Substitutions in a nanobody designed against a bacterial virulence factor domain-containing protein

The target was a bacterial virulence factor domain-containing protein, possibly just one domain of it.

Target sequence: MATYKILYWQEVPSQIRAEDGEDEITLPMPPKFMERIDQLATQRGLHGSDDYLAQWRWSDEEEREGSAQEVAEAVKAELESNCP

Starting nanobody, numbered sequentially along its chain: DVQLVESGGGLVQPGGSLRLSCAASGDISSLLRMGWYRQAPGKQRELVATISIFNKTAYADSVKGRFTISRDNAKNTVYLQMNSLRPEDTAVYYCNAIILHTAVDILQYWGQGTLVTVSS

This is the structural model for those sequences.
Amino acid sequence: MATYKILYWQEVPSQIRAEDGEDEITLPMPPKFMERIDQLATQRGLHGSDDYLAQWRWSDEEEREGSAQEVAEAVKAELESNCP
Amino acid sequence: DVQLVESGGGLVQPGGSLRLSCAASGDISSLLRMGWYRQAPGKQRELVATISIFNKTAYADSVKGRFTISRDNAKNTVYLQMNSLRPEDTAVYYCNAIILHTAVDILQYWGQGTLVTVSS
Repeated sequence: MATYKILYWQEVPSQIRAEDGEDEITLPMPPKFMERIDQLATQRGLHGSDDYLAQWRWSDEEEREGSAQEVAEAVKAELESNCP
Repeated sequence: DVQLVESGGGLVQPGGSLRLSCAASGDISSLLRMGWYRQAPGKQRELVATISIFNKTAYADSVKGRFTISRDNAKNTVYLQMNSLRPEDTAVYYCNAIILHTAVDILQYWGQGTLVTVSS
């Protein structure tokens, strides 16, 4: 059983953090997600330091069966499959 | 940790040019954005220009066409080429960096500033 949370910039995921009491795993999304964040920040006028920073947020923690590594990889795969 | 060091400020006549530099050192592996801000006496700090890790740039309306931001990835340095300088560009110019650390924190760093004075 592991807990996980996702680091977002507005609606775009960038990192998954999972922990299971033994391990703590941080797993980045593929580079195209950061490219999308950068594109949206410019398009939405949120490219100034304070405006850009204000959009970063952690999701609520959720639980899932598996090790921290297994859960992080599963969540990453799901987020990748939902990418437009 | 991260340290930002600005250089290139000075005294210049109206219509002149200056090139500011800001070198980043320390743990900078995920340097997401860098930028220049300025603060004139008695005024709030304002955005001048930003550049992302993907070289996407943005400028304040007051400097468009006169200032150019660029970066040198090999030196972890951002530049501000300031042309056609005007007295209203007089300010302390600050470098800013936004970094994503491996501990999943987004951190903001500021330099100590470099003074630019535009007067005859």

All structures and binding outcomes here were predicted by computation, and none came from an experiment.

1. The first variant changed three CDR3 residues: I to V at position 98, L to I at 100 and V to G at 104. I98 had packed against target S49, Y52 and L53, L100 had grazed target L7 and Q15, and V104 had rested on target R17 and W58. Computed binding was essentially unchanged, and the starting design was kept. The shorter V98 no longer reached L53 and I100 had no steady contact, while the G104 backbone hydrogen-bonded to Q15. Losses and gains may have cancelled.

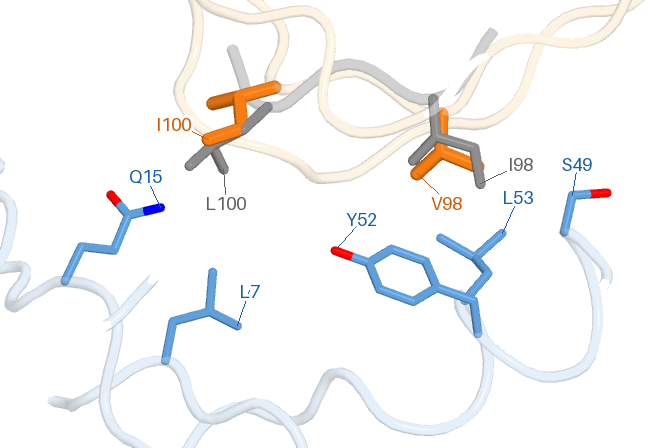
I to V at position 98 and L to I at 100 near target L7, Q15, S49, Y52 and L53, with old side chains gray, new ones orange and target residues blue. Only one of the repeated predictions is pictured each time, with dashes for its possible hydrogen bonds; the discussion ignores those that don't recur across predictions.

2. Next came R to Q at position 33 in CDR1, with T to N at 102 and Q to Y at 108 in CDR3. R33 had formed a salt bridge with target D38 and lain against target H47 and Y52. T102 had brushed target T26, and Q108 had hydrogen-bonded to target S49 and touched L53. The combination was predicted to diminish binding sharply. No reliable bound structure emerged, so the damage could not be traced to one substitution.

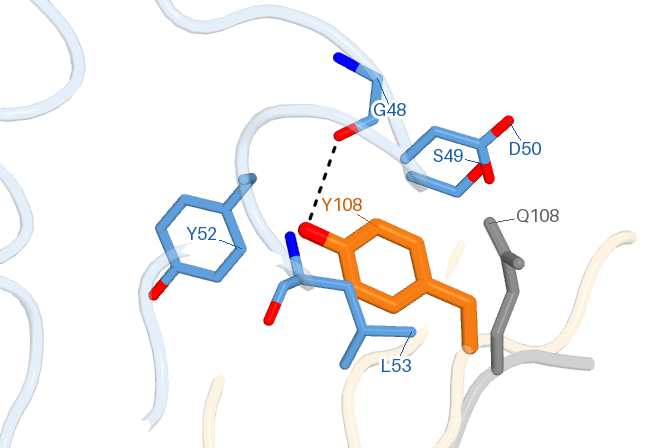
Q to Y at position 108, with target G48, S49, D50, Y52 and L53.

3. In CDR2, S to N at position 52 replaced a serine that hydrogen-bonded to target D38. The predicted effect was strongly negative. The nanobody could not be placed with confidence, leaving no contacts to explain why. Asparagine can also donate hydrogen bonds, but its amide may have been poorly accommodated here.

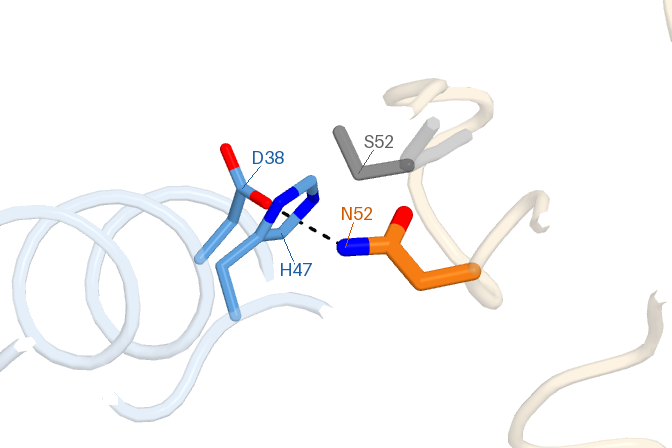
S to N at position 52, with target D38 and H47.

4. The same serine, the partner of target D38, underwent a different substitution, S to D at position 52. Computed binding fell steeply, again without a dependable model of the complex. Aspartate would bring a negative charge close to that of D38, making repulsion a plausible contributor.

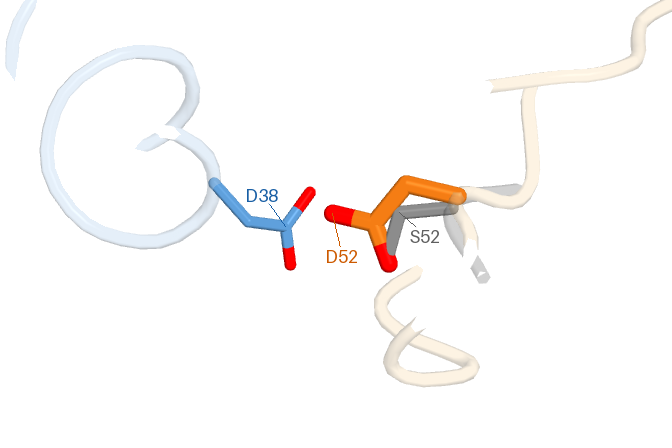
S to D at position 52 near target D38, with the variant laid onto the earlier design's pose.

5. A to N at position 58 altered a CDR2 residue that lay against target H47. This was predicted to boost binding, and the variant became the best design so far. N58 kept that contact, although binder R33 lost its own with H47. The larger, polar side chain may have fitted the histidine better than a methyl group did.

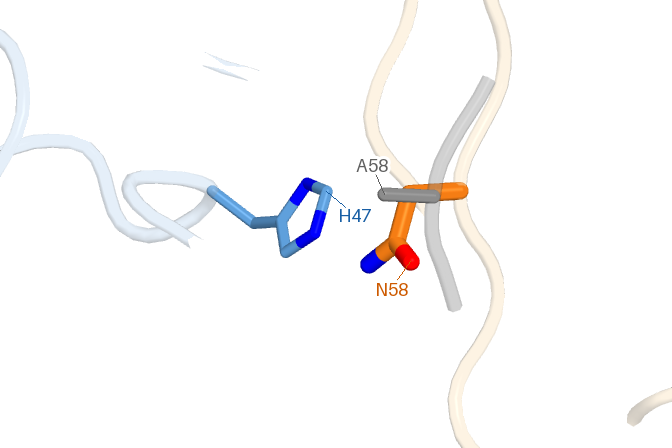
A to N at position 58, beside target H47.

6. I to L at position 106 changed a CDR3 residue nestled against target L7, L53 and W56. It was predicted to destabilize the complex severely, and no trustworthy binding arrangement was found. Isoleucine and leucine are equal in size and both hydrophobic, but they branch at different carbons. This patch therefore seemed to demand a particular shape.

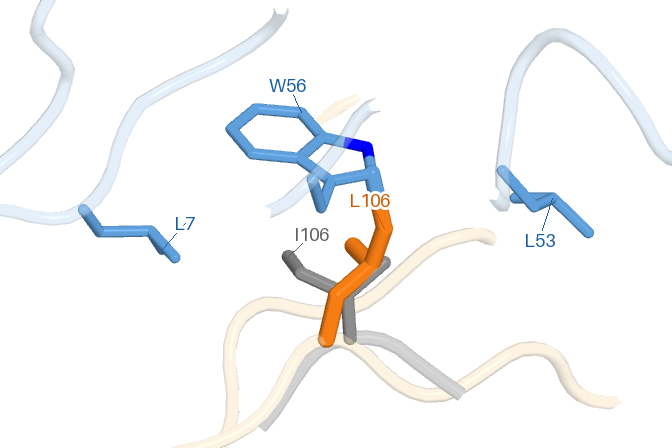
I to L at position 106, with target L7, L53 and W56.

7. This variant paired R to F at position 33 with L to P at 107. R33 had made its salt bridge to target D38 and touched target Y52, whereas L107 in CDR3 had no lasting target contact. Computed binding dropped a long way, and the bound structure was uncertain. The ring may have fitted badly, or proline may have distorted the backbone next to binder I106.

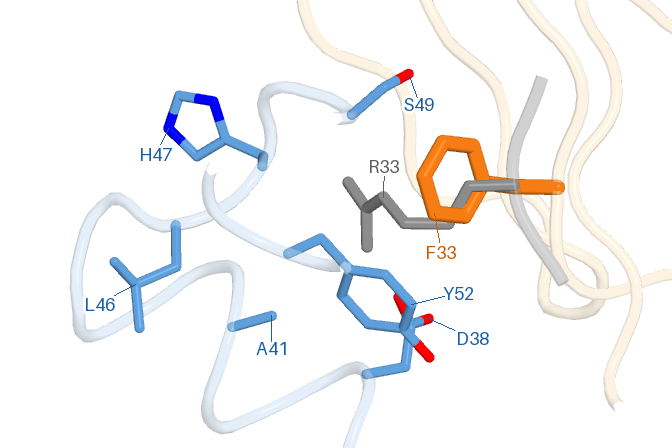
R to F at position 33, with target D38, H47, S49 and Y52.

8. Two CDR3 substitutions followed, H to N at position 101 and V to G at 104. H101 had made no steady target contact, and V104 now lay on target T26. The predicted effect was positive, making this the best design so far. N101 also stayed clear of the target, but the backbones of G104 and binder A103 hydrogen-bonded to target Q15 and R17, respectively. Binder I106 lost contact with target L53. Flexible glycine may have let the loop settle along the target's strand, although it was never tested alone.

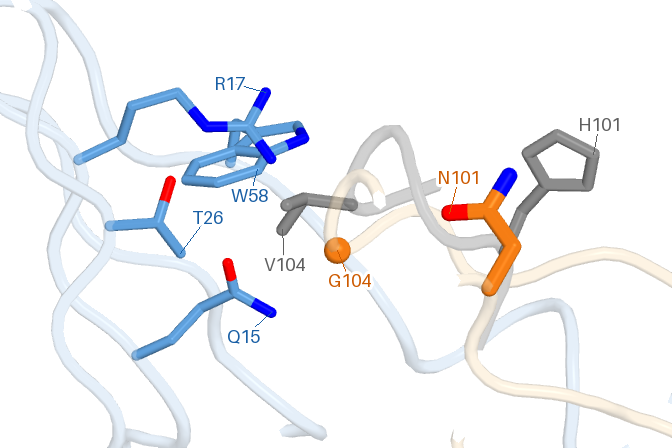
V to G at position 104 and H to N at 101, with target Q15, R17, T26 and W58.

9. One residue changed in each CDR: R to L at position 33, F to Y at 54 and A to R at 103. R33 had contacted target D38 and Y52, F54 had covered target M34, E35 and D38, and the A103 backbone had bonded to target R17. Together they were predicted to stabilize the complex, and the variant became the best design so far. L33 gave up the salt bridge but still touched Y52, while Y54 kept the old ring's contacts. R103 formed a salt bridge with target E24 and backbone hydrogen bonds with target R17 and T26, despite lying against the like-charged R17. Binder T50 gained a hydrogen bond to the target H47 backbone, and binder Q108 lost its bond to target S49. The added bonds probably outweighed the losses, but no single substitution could be credited.

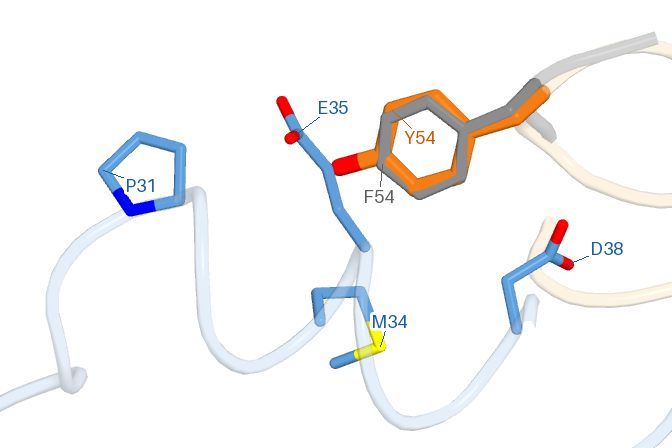
F to Y at position 54, with target P31, M34, E35 and D38.

10. The next variant combined I to V at position 53, I to L at 98 and G to E at 104. I53 in CDR2 had only skimmed target D38, I98 had packed against target S49, Y52 and L53, and G104 had bonded through its backbone to target Q15. A large fall in binding was predicted, with no credible placement on the target. Glutamate may have disturbed the loop's fit, or leucine may have packed poorly at 98.

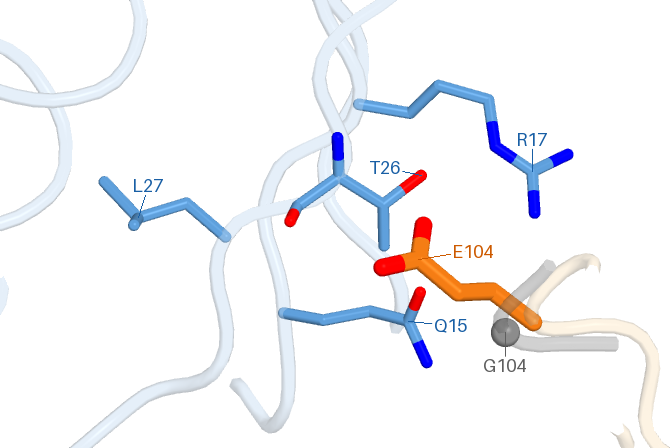
G to E at position 104 near target Q15, R17, T26 and L27, with the variant laid onto the earlier design's pose.

11. S to L at position 52 removed the hydroxyl that bonded to target D38. The predicted effect was neutral, so the best design so far stood. L52 packed against target D38 and Y52. The backbones of binder I53 and Y54 now hydrogen-bonded to D38, while binder K56 lost a salt bridge to it. The serine's bond was apparently replaceable, and size alone could not explain the results with asparagine and aspartate.

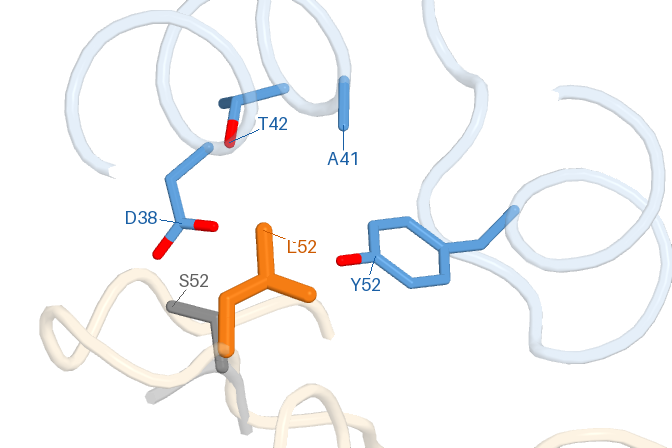
S to L at position 52, with target D38, A41, T42 and Y52.

12. Here the substitutions were M to F at position 34, I to L at 53 and L to I at 100. Binder M34 had no steady target contact, while I53 and L100 had lightly touched target D38 and Q15, respectively. Computed binding held level, and none was kept. F34 and I100 contributed little contact. L53 reached target M34, and the backbones at binder positions 53 and 54 bonded to D38. Binder L32 lost target M34 and binder K56 lost its salt bridge, suggesting an even trade.

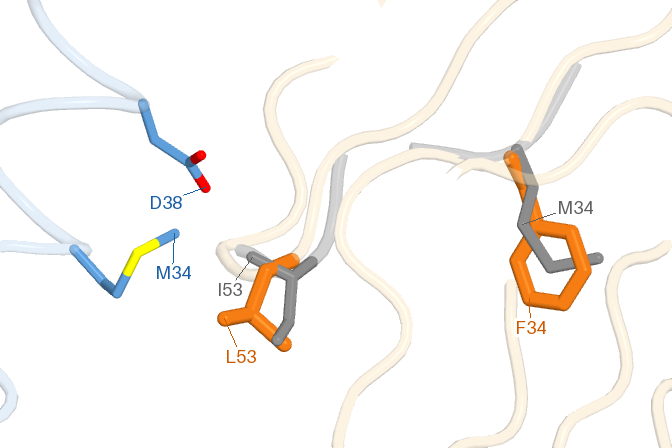
I to L at position 53 and M to F at 34, with target M34 and D38.

13. I to L at position 53 was then paired with T to Y at 102. I53 had grazed target D38, and T102 had no consistent partner. Binding was predicted to stay about the same, and the pair was not adopted. Binder L53 again touched target M34, and backbone bonds to D38 replaced the binder K56 salt bridge. Y102 made no steady contact, which probably explained why its bulk mattered little.

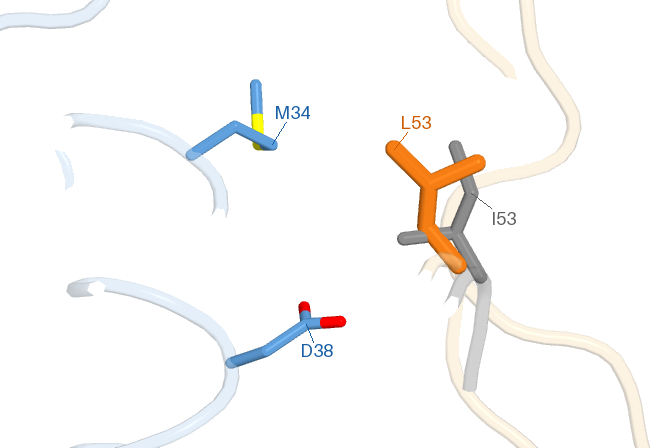
I to L at position 53, with target M34 and D38.

14. This variant carried L to I at position 33, N to D at 58 and L to I at 100. L33 had rested on target Y52, N58 had touched and hydrogen-bonded to target H47, and L100 had brushed target Q15. Computed binding went down. I33 and D58 kept their predecessors' contacts, and I100 grazed target M34. However, binder L32 lost target Y52 and binder T50 lost its bond to H47. Since I100 had appeared in neutral variants, positions 33 and 58 were the likelier causes.

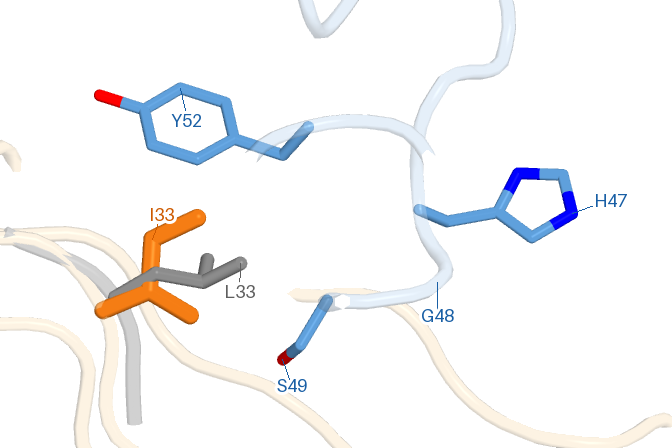
L to I at position 33, with target H47, G48, S49 and Y52.

15. N to D at position 58 came with L to D at 100, replacing the partner of target H47 and a residue at the edge of target Q15. The pair was predicted to diminish binding. Both aspartates kept the earlier contacts, so contacts did not explain the decline. Extra negative charge may have been unwelcome on this acidic target. D58 was common to this variant and the previous one, but was never isolated.

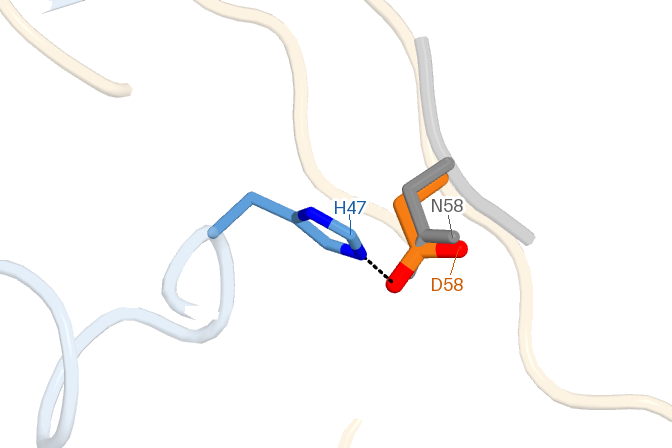
N to D at position 58, beside target H47.

16. I to L at position 53 was tested alone, replacing the isoleucine that skimmed target D38. Computed binding hardly moved, and isoleucine was retained. Once more the backbones at binder positions 53 and 54 bonded to D38 as the K56 salt bridge disappeared. These two ways of engaging the aspartate appeared roughly equivalent.

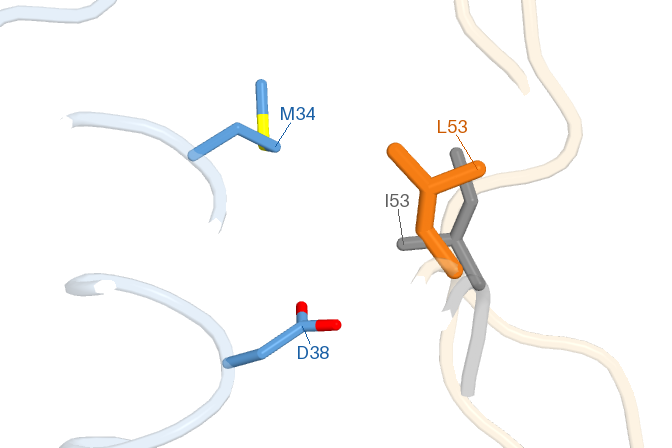
The lone I to L substitution at position 53, with target M34 and D38.

17. Y to L at position 54 was combined with G to A at 104. Y54 had lain across target M34, E35 and D38, and the G104 backbone had bonded to target Q15. The predicted effect was negative. L54 gained a backbone bond to D38 but missed M34, and binder K56 lost its salt bridge. A104 touched Q15 without the hydrogen bond, while binder R103 lost its packing against R17 and its bond to T26. Either the missing ring or a loop displaced by the added methyl could have been responsible.

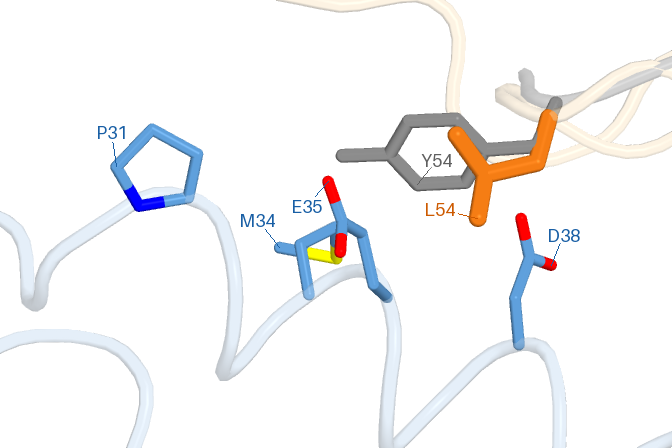
Y to L at position 54, with target P31, M34, E35 and D38.

18. Q to Y at position 108 replaced a glutamine that now packed only against target L53. It was predicted to destabilize the complex. Y108 kept that contact, added one with target S49 and hydrogen-bonded to target D50, while binder L32 lost target Y52. The ring may have nudged the nanobody out of position, a reminder that extra contacts need not improve predicted binding.

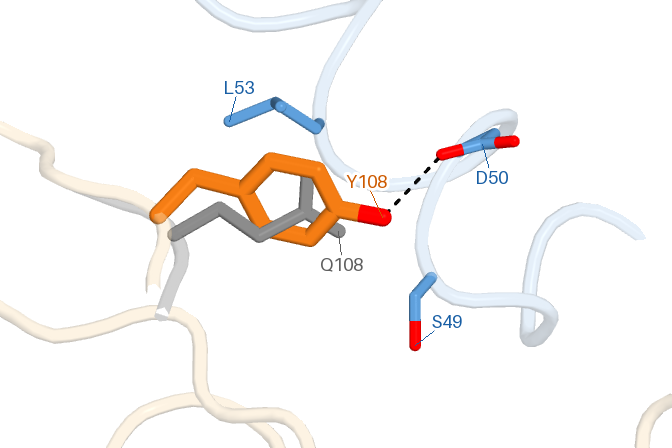
Q to Y at position 108, with target S49, D50 and L53.

The best design overall was variant 9, which carried L33, Y54, N58, N101, R103 and G104. Its interface was modelled with confidence, and its predicted binding was far better than that of the starting design.

Final sequence: DVQLVESGGGLVQPGGSLRLSCAASGDISSLLLMGWYRQAPGKQRELVATISIYNKTNYADSVKGRFTISRDNAKNTVYLQMNSLRPEDTAVYYCNAIILNTRGDILQYWGQGTLVTVSS

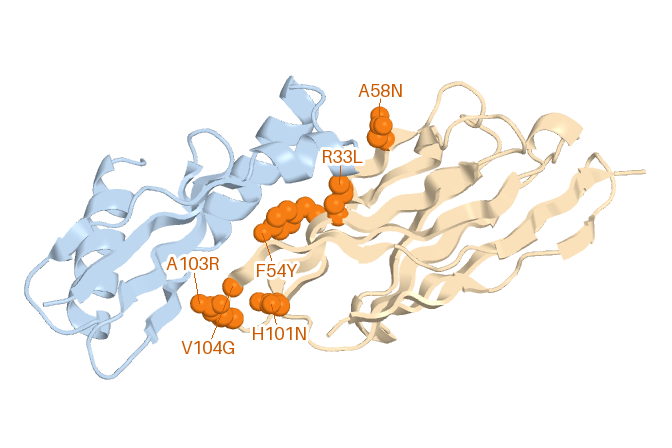
The final complex, with the target pale blue, the nanobody pale orange and side chains that differ from the start shown as orange spheres.

The predictions favored a binder with closely fitted hydrophobic side chains: I106 against target L7 and W56, I98 against target S49, Y52 and L53, and leucines at 32 and 33 against target Y52. An aromatic ring at 54 suited the target helix bearing M34, E35 and D38. Target D38 accepted either bonds from binder S52 and K56 or bonds from the CDR2 backbone.

Neutral polar groups were favored around target H47, met by binder T50 and N58, and target S49, met by binder Y37 and N96. Along the target's strands, the preferred CDR3 had G104 bonding to Q15, R103 pairing with E24 and D105 pairing with R17.

The predictions argued against N or D at binder position 52, L at 106 and Y at 108, each tested alone. With less certainty, because they came only in combinations, they also disfavored Q, F or I at 33, L at 54 or 98, D at 58, A or E at 104 and P at 107.